User: The target is a DUF1805 domain-containing protein from an unclassified Candidatus Omnitrophota bacterium, and the sequence may be just one domain of it. The binder is an antibody Fv, with VH residues marked H: and VL residues marked L:, each chain numbered sequentially from its first residue.
Target: MVLEHKMLKVGSKTVEAICFKIGAKNLIAIRGRRGYVMCGYLDIKTADKFNEAAVIVSGVSTISGMIKGRVFNLSSEAKKLGIYKNQPIRDVLKIIA
Starting binder: VH: EVQLQQSGAELVKPGASVKLSCTASGFSDGLHQIHWVKQRPEKGLEWIGRIDTLFDEIKYDPKFQDKATITADTSSNTAYLQLSSLTSEDTAVYYCAGEYDFYLAYWGQGTTLTVSS VL: DIQMTQSPASLSASVGETVTITCRASGNINNELAWYQQKQGKSPQLLVYNANNLADGVPSRFSGSGSGTQYSLKINSLQPEDFGSYYCQHSKDFPWTFGGGTKLEIK

In silico complex, binder last:
Amino acid sequence: MVLEHKMLKVGSKTVEAICFKIGAKNLIAIRGRRGYVMCGYLDIKTADKFNEAAVIVSGVSTISGMIKGRVFNLSSEAKKLGIYKNQPIRDVLKIIA
Amino acid sequence: EVQLQQSGAELVKPGASVKLSCTASGFSDGLHQIHWVKQRPEKGLEWIGRIDTLFDEIKYDPKFQDKATITADTSSNTAYLQLSSLTSEDTAVYYCAGEYDFYLAYWGQGTTLTVSS
Amino acid sequence: DIQMTQSPASLSASVGETVTITCRASGNINNELAWYQQKQGKSPQLLVYNANNLADGVPSRFSGSGSGTQYSLKINSLQPEDFGSYYCQHSKDFPWTFGGGTKLEIK
């Protein structure tokens, strides 16, 4: 399947995830109300330019792999939400949901 | 092509325990939210509980809290339902079901449990 | 905990008729409701999700409707393969309780 899309419950709230076979690697993102997690295709400088709470997880090929991962890098707005490098993505999802 | 395969029928005595299994296959990213559902003969469906292996969360209907234990082995994509202190009220078909977008989109074939002295 | 009251418990109808099955939730479930069909001796199958969206492969003669605490499943022009049992289920909060079921029988 070229595109996988699913909704995930995080406590009483919901996040939305996609996995798209865009090229040699998968484009993976999970979005919530307050921010998003994305694979290594994300440019943090661009996220900062748009004042977005953005989080990068590198080296992941699936939605489940992303959720089990840790913060590789993040935008200034994500830092303001209390998100930090090497934080488990499961905890990030609770913050941005 | 996606499939939930459940373990075979069980005939057990009152007071014993039993462990039923449900193995998911054909899912591109695995199946991570698995539910268990009870159906007594000629009765409706009862939700037992849910295991979420992405967030390490297990929830039960309170009436099954002391009867059922749900576990999973993520390496084999298998969920388990253990039922303890069996009585005739536990005689039922037990289904596992896979969640998609908060609905039970995938169902196993069911496992018949008969509790008889 | 949110309880689902489903009615009728049983229903007898002829091929070609239109029937409606209802579910009432004890609290607002915001369209987080599914309908399942279970044919005799088979596993349940998802029929409707999010109150009014048909699952893949479900004929357009089925429709779901409702909001808040009141929901309905309508089957237009009944076909022989539609007879069986129907269940609603909410997914608003744990536990995800089912309605009591409706057995739809051929008249």
Where does the binder sit, and what holds it there?

Advisor: The modelled site centres on a target strand running from Glu4 to Val10, with Thr14 on a strand nearby and Gly11, Ser12 and Thr62 in loops. Helical residues complete it: Ile63, Ser64, Ile67, Lys68, Arg90, Leu93 and Lys94. It is rich in positive charge, with greasy patches between. The heavy chain does most of the work, and L:Glu32 adds a salt bridge to target Lys9. The structures are computed, and every effect on binding described here likewise comes from a prediction model, not a laboratory test.

User: Start with CDR-H1. Is it true, as my colleague thinks, that the H:Asp29Asn candidate binds the target more poorly than the incumbent?

Advisor: Yes, your colleague is right: predicted binding is far weaker, so H:Asp29 stays. The Asp29 side chain hydrogen-bonds to target Thr62 and Ser64, including the Ser64 backbone, although it sits close to the like-charged Glu4. The Asn29 candidate gives no reliable pose, so its contacts can't be read. Asparagine is nearly the same size, which suggests that the lost negative charge matters more than any relief from Glu4.

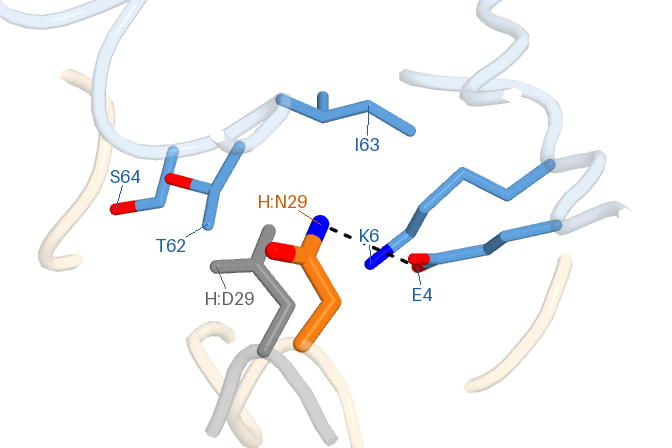
H:Asp29Asn near target Glu4, Thr62 and Ser64, with the old side chain in gray, the new one in orange and the target's residues in blue. These views use one predicted model apiece and draw its polar contacts as dashes; the text follows the consensus of the predictions, so the two can differ.

User: Now CDR-H3. Identify the impact of H:Phe102Leu on the binding strength of this binder.

Advisor: Predicted binding strength increases, by a large margin, and Leu102 joins the incumbent. Phe102 lies against target Met7, Leu8, Lys9 and Thr14, and Leu102 touches the same four. Around it, H:Leu54 gains contact with Lys68 and the L:Lys92 backbone gains a hydrogen bond to Lys9, while H:Tyr100 loses its bond to the His5 backbone, H:Leu54 its backbone bond to Arg90, and H:Asp101 its contact with Met7. A plausible reading is that a smaller, non-aromatic side chain fits this spot better.

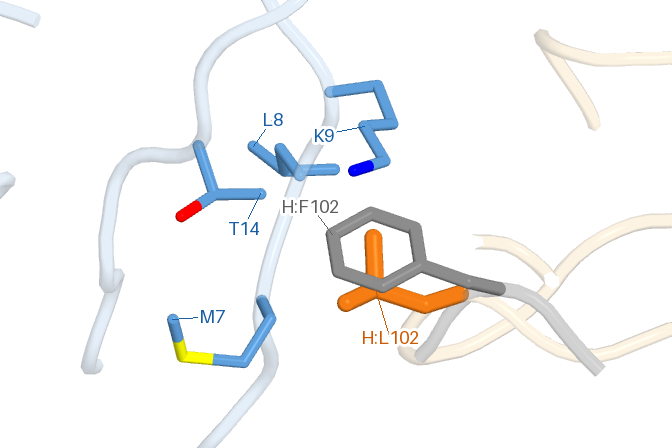
H:Phe102Leu beside target Met7, Leu8, Lys9 and Thr14.

User: Next door, does binding survive H:Asp101Gln intact?

Advisor: No, it is predicted to weaken greatly, and Asp101 is kept. Asp101 lies against target Lys6, and its side chain hydrogen-bonds to the Met7 backbone. Gln101 keeps both and adds hydrogen bonds to His5, side chain and backbone, while H:Tyr100 loses its contact with Lys6. More hydrogen bonds, then, yet a worse result. The likely cost is the negative charge, which suits a neighbour like Lys6.

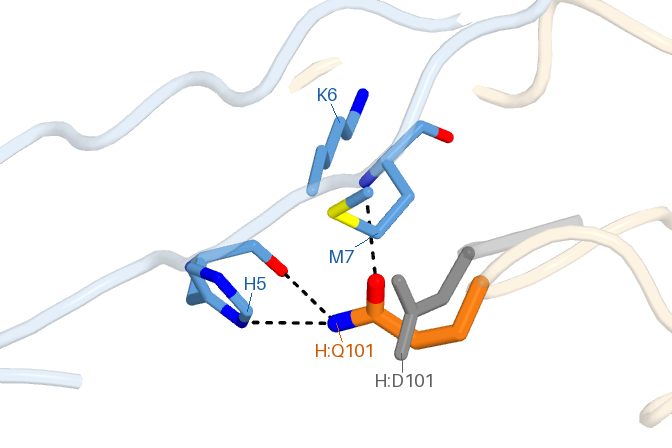
H:Asp101Gln beside target His5, Lys6 and Met7.

User: Over to CDR-H2. Give me a call on H:Phe55Leu: keep, cut, or indifferent?

Advisor: Cut; binding is expected to worsen. Phe55 covers target Val10, Ile67, Arg90 and Leu93, whereas Leu55 reaches only Val10 and Arg90. Two gains don't make up for it: a hydrogen bond from the H:Leu54 backbone to Arg90, and contact between L:Phe94 and Lys9. Leucine is greasy too, so the shortfall is probably one of size. Phe55 remains.

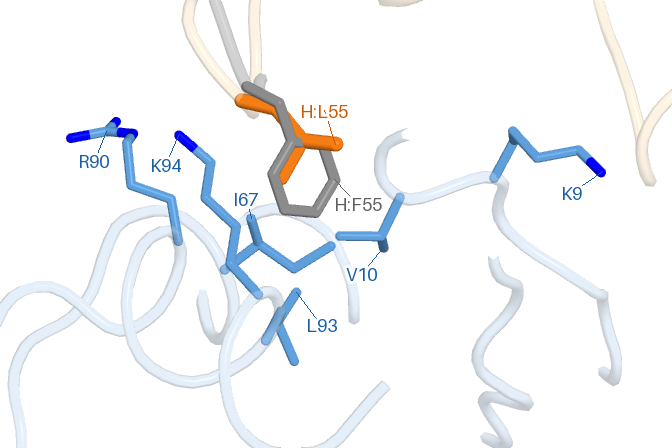
H:Phe55Leu facing target Val10, Ile67, Arg90 and Leu93.

User: Two residues along, rate H:Glu57Tyr as positive, negative, or null for affinity.

Advisor: Null, most likely; the prediction hardly moves, and the incumbent keeps Glu57. Glu57 only grazes target Gly11, while Tyr57 rests against it more firmly. Glycine has no side chain to grip, which may be why the extra contact buys nothing.

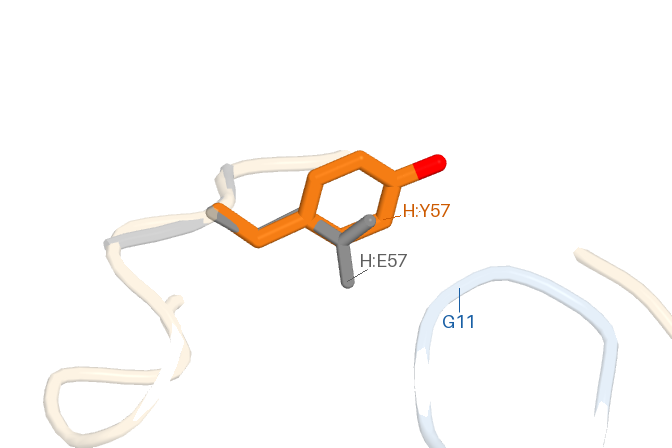
H:Glu57Tyr next to target Gly11.

User: On the light chain, in CDR-L3, does L:Phe94Asn make this binder a weaker binder of the target?

Advisor: No, a stronger one, by prediction, and Asn94 is carried forward alongside H:Leu102. Phe94 makes only a glancing contact with target Gly11, and Asn94 makes no lasting contact at all. Elsewhere, the H:Leu54 backbone regains its hydrogen bond to Arg90. The contacts don't fully explain the gain; perhaps a large aromatic side chain simply had little to offer here.

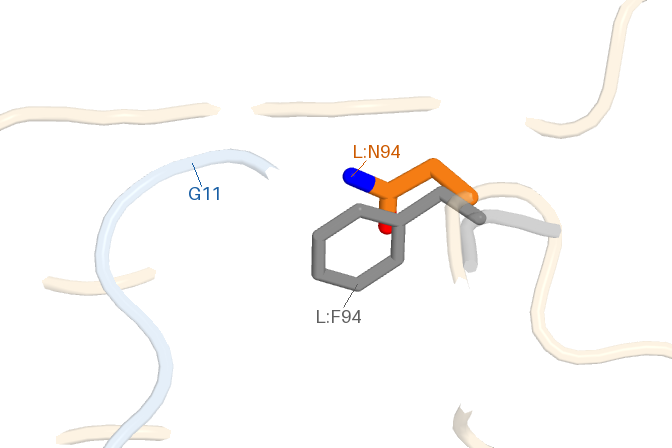
L:Phe94Asn near target Gly11.

User: Back in CDR-H2, my colleague thinks the H:Asp52Ser candidate binds the target more poorly than the incumbent. Is that true?

Advisor: Yes, the prediction agrees: binding is weaker, and Asp52 stays. Asp52 just reaches target Lys9, and Ser52 has no steady contact. H:Asp56 gains a salt bridge with Arg90, but H:Leu54 lets go of Lys68. Serine is smaller and uncharged, so the loss may reflect a missing negative charge near Lys9.

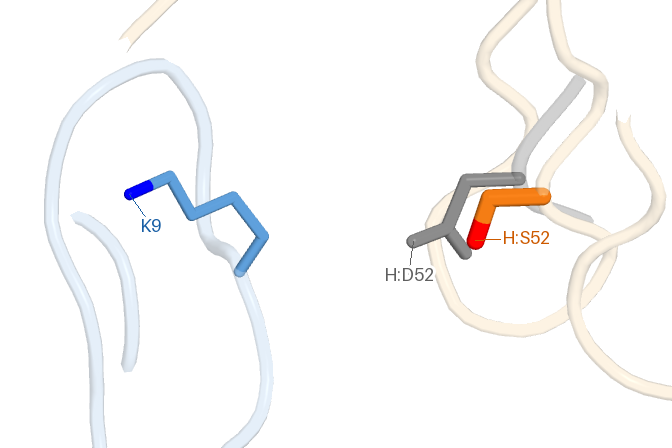
H:Asp52Ser near target Lys9.

User: In CDR-L1, identify the impact of L:Glu32Gln on binding strength.

Advisor: Predicted binding strength is essentially unaffected, and the incumbent keeps Glu32. Glu32 forms a salt bridge with target Lys9; Gln32 replaces it with a hydrogen bond to the same lysine. The two side chains are close in size, and a polar partner for Lys9 seems to be enough at this position.

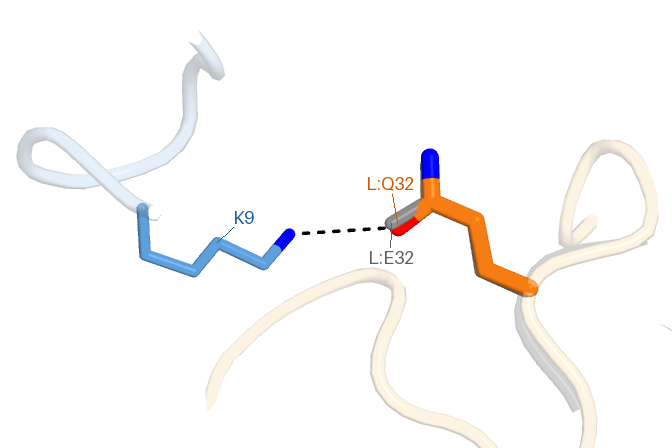
L:Glu32Gln beside target Lys9.

User: Return to H:55, where Phe still stands. Does binding survive H:Phe55Glu intact?

Advisor: No, it is predicted to weaken severely. Phe55 lies over target Val10, Ile67, Arg90 and Leu93, and the Glu55 candidate yields no trustworthy pose to compare. Glutamate might have paired with Arg90, but a charged side chain is a poor match for the greasy Val10, Ile67 and Leu93, and that probably dominates. Phe55 holds its place.

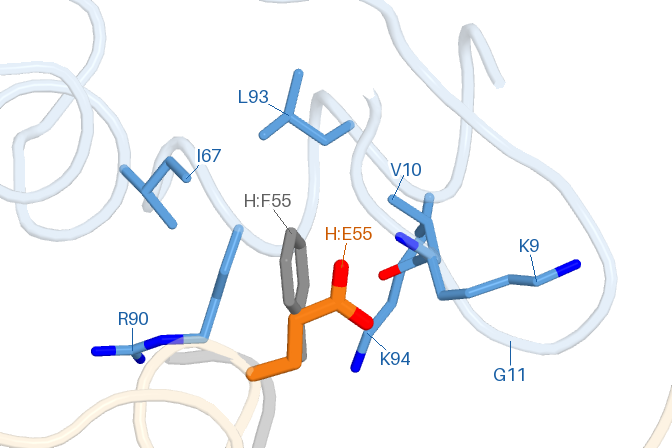
H:Phe55Glu, laid onto the earlier design's pose, near target Val10, Ile67, Arg90 and Leu93.

User: And H:29 again, this time with an aromatic. Give me a call on H:Asp29Tyr: keep, cut, or indifferent?

Advisor: Cut; binding is predicted to be far worse. Asp29 hydrogen-bonds to target Thr62 and Ser64, through its backbone as well as its side chain. Tyr29 loses all of that and only brushes Glu4, and H:His32 loses its contact with Ser64. A new H:Asp56 salt bridge with Arg90 and an L:Asp93 contact with Ser12 don't compensate. As with asparagine, the negative charge is gone, and here the side chain is much bulkier too.

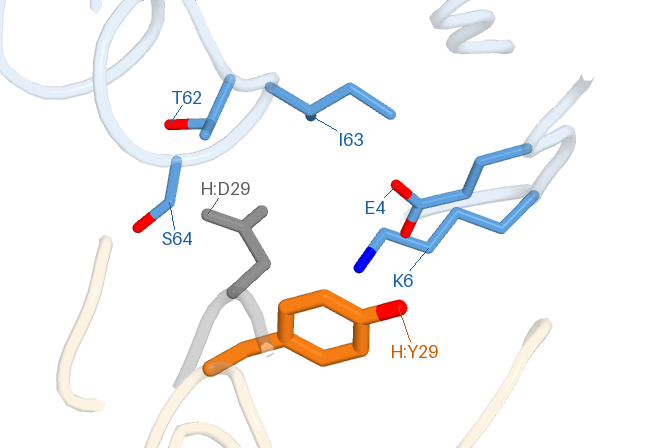
H:Asp29Tyr near target Glu4, Thr62 and Ser64.

User: At H:101, rate H:Asp101Asn as positive, negative, or null for affinity.

Advisor: Negative, most likely, though the predicted drop is smaller than with glutamine. Asn101 keeps both of Asp101's interactions: contact with target Lys6 and a side-chain hydrogen bond to the Met7 backbone. With size and contacts so nearly matched, the missing negative charge beside Lys6 is the natural suspect. Asp101 stays.

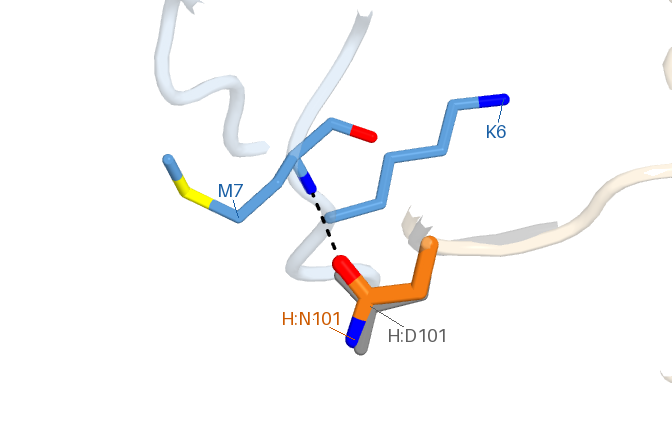
H:Asp101Asn beside target Lys6 and Met7.

User: Does L:Lys92Phe, in CDR-L3, make this a weaker binder of the target?

Advisor: Yes, weaker, by prediction, so Lys92 is retained. It is the backbone at this position that hydrogen-bonds to target Lys9, and it does so with either residue. H:Asp56 gains a salt bridge with Arg90, while H:Leu102 loses contact with Thr14. These changes don't clearly account for the result.

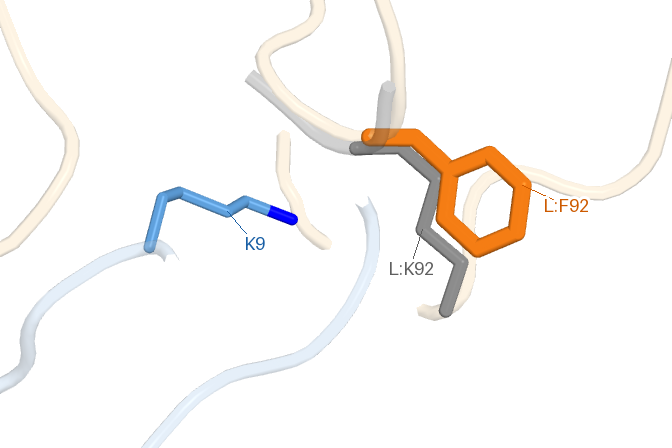
L:Lys92Phe near target Lys9.

User: One position earlier, my colleague expects the L:Ser91Trp candidate to bind more poorly than the incumbent. Is that right?

Advisor: No, predicted binding is comparable, and the incumbent keeps Ser91. The residue's backbone hydrogen-bonds to target Lys9 before and after, which may be why so large a change of side chain matters so little. Nearby, H:Tyr100 gains contact with Glu4, H:Asp29 is no longer close to Glu4, and H:Leu102 loses Thr14.

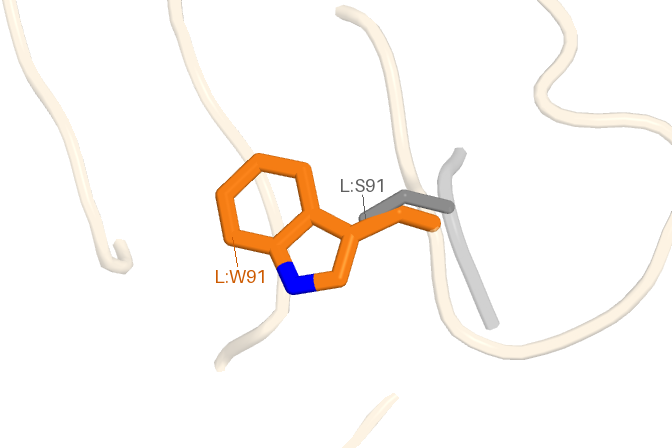
L:Ser91Trp, with no target residue close enough to be drawn.

User: What about a greasy residue at H:101? Identify the impact of H:Asp101Ile on binding strength.

Advisor: Predicted binding strength decreases sharply, and Asp101 is kept. Ile101 gives up the contact with target Lys6 and the hydrogen bond to the Met7 backbone, touching the Met7 side of the site instead. H:Tyr100 and H:Leu54 also lose their lysine contacts, to Lys6 and Lys68. H:Asp29 picks up a salt bridge with Lys6, but that isn't enough. Isoleucine offers neither charge nor polarity, which fits the poor result.

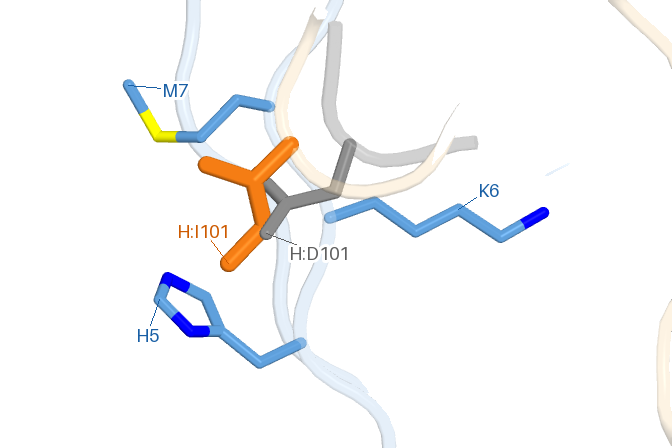
H:Asp101Ile beside target His5, Lys6 and Met7.

User: Does binding survive H:Leu54Val, in CDR-H2, intact?

Advisor: No, it is predicted to weaken greatly, and Leu54 remains. Val54 keeps the same direct contacts, with target Ser64, Ile67 and Lys68, plus the backbone hydrogen bond to Arg90. The losses are elsewhere: H:Asp29 with Thr62, H:His32 with Ser64, and H:Leu102 with Thr14. H:Tyr100 gains a bond to the His5 backbone. Valine's smaller side chain may fill the spot less well, but the contacts alone don't explain so large a drop.

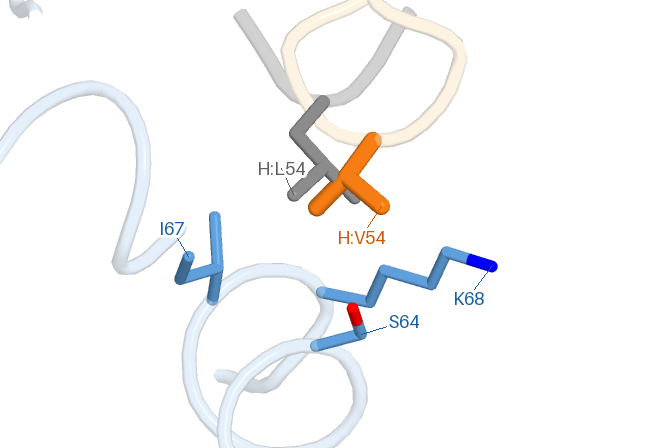
H:Leu54Val near target Ser64, Ile67 and Lys68.

User: Now H:102 with the aromatic put back. Give me a call on H:Leu102Phe: keep, cut, or indifferent?

Advisor: Cut; binding is predicted to be far worse. Both residues touch target Met7, Leu8, Lys9 and Thr14. Phe102 even brings extra interactions elsewhere: H:Asp29 with the Ile63 backbone, H:Asp56 with Arg90 and H:Tyr100 with the His5 backbone. The L:Lys92 backbone, however, loses its hydrogen bond to Lys9. The preference for the smaller, non-aromatic leucine therefore holds with Asn at L:94 as it did with Phe there.

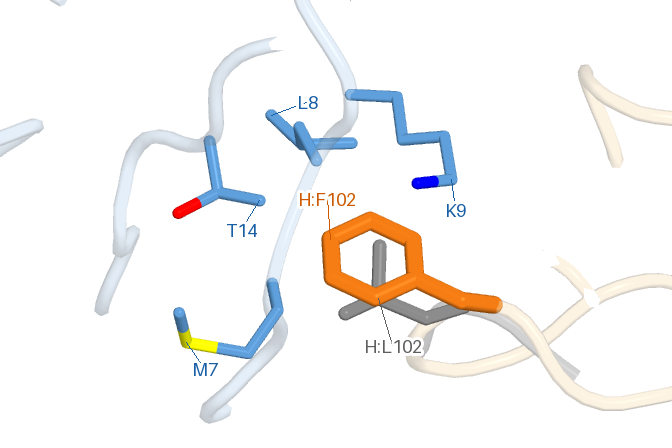
H:Leu102Phe beside target Met7, Leu8, Lys9 and Thr14.

User: Which design does that leave on top?

Advisor: The incumbent carrying H:Phe102Leu and L:Phe94Asn. It is predicted to bind far better than the starting design, with moderate confidence in its modelled interface.
Best design: VH: EVQLQQSGAELVKPGASVKLSCTASGFSDGLHQIHWVKQRPEKGLEWIGRIDTLFDEIKYDPKFQDKATITADTSSNTAYLQLSSLTSEDTAVYYCAGEYDLYLAYWGQGTTLTVSS VL: DIQMTQSPASLSASVGETVTITCRASGNINNELAWYQQKQGKSPQLLVYNANNLADGVPSRFSGSGSGTQYSLKINSLQPEDFGSYYCQHSKDNPWTFGGGTKLEIK

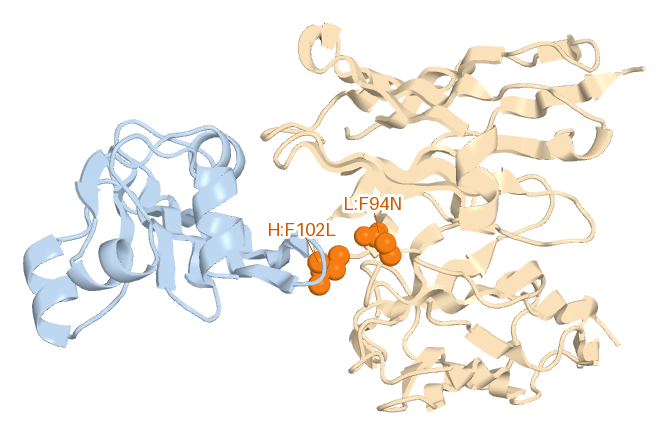
The whole complex, target in pale blue and binder in pale orange, with the side chains that differ from the start shown as orange spheres.

User: So what does this target want from a binder?

Advisor: The predictions favor negative charge at two heavy-chain positions. H:Asp29 serves target Thr62 and Ser64, and H:Asp101 serves Lys6 and the Met7 backbone; every replacement tried at either is predicted to weaken binding, even the closely matched asparagine. H:Asp52, near Lys9, also looks worth keeping, on the evidence of one serine substitution.

The greasy positions are particular about shape. H:55 wants a large aromatic over Val10, Ile67 and Leu93: leucine falls short and glutamate fares much worse. H:102 wants leucine rather than phenylalanine against Met7, Leu8, Lys9 and Thr14, a preference seen in both directions. H:54 favors leucine over valine.

The light chain mainly attends to Lys9. Glutamate or glutamine serves at L:32, and L:91 tolerates even tryptophan, as its backbone makes the contact. L:92 prefers lysine to phenylalanine, and L:94 asparagine to phenylalanine, for reasons the contacts leave unclear. H:57 seems to matter little.

What to avoid, then, is removing the acids at H:29 and H:101, placing charge at H:55, or judging a substitution by its contact list alone: glutamine at H:101 gains hydrogen bonds and is still predicted to bind far worse.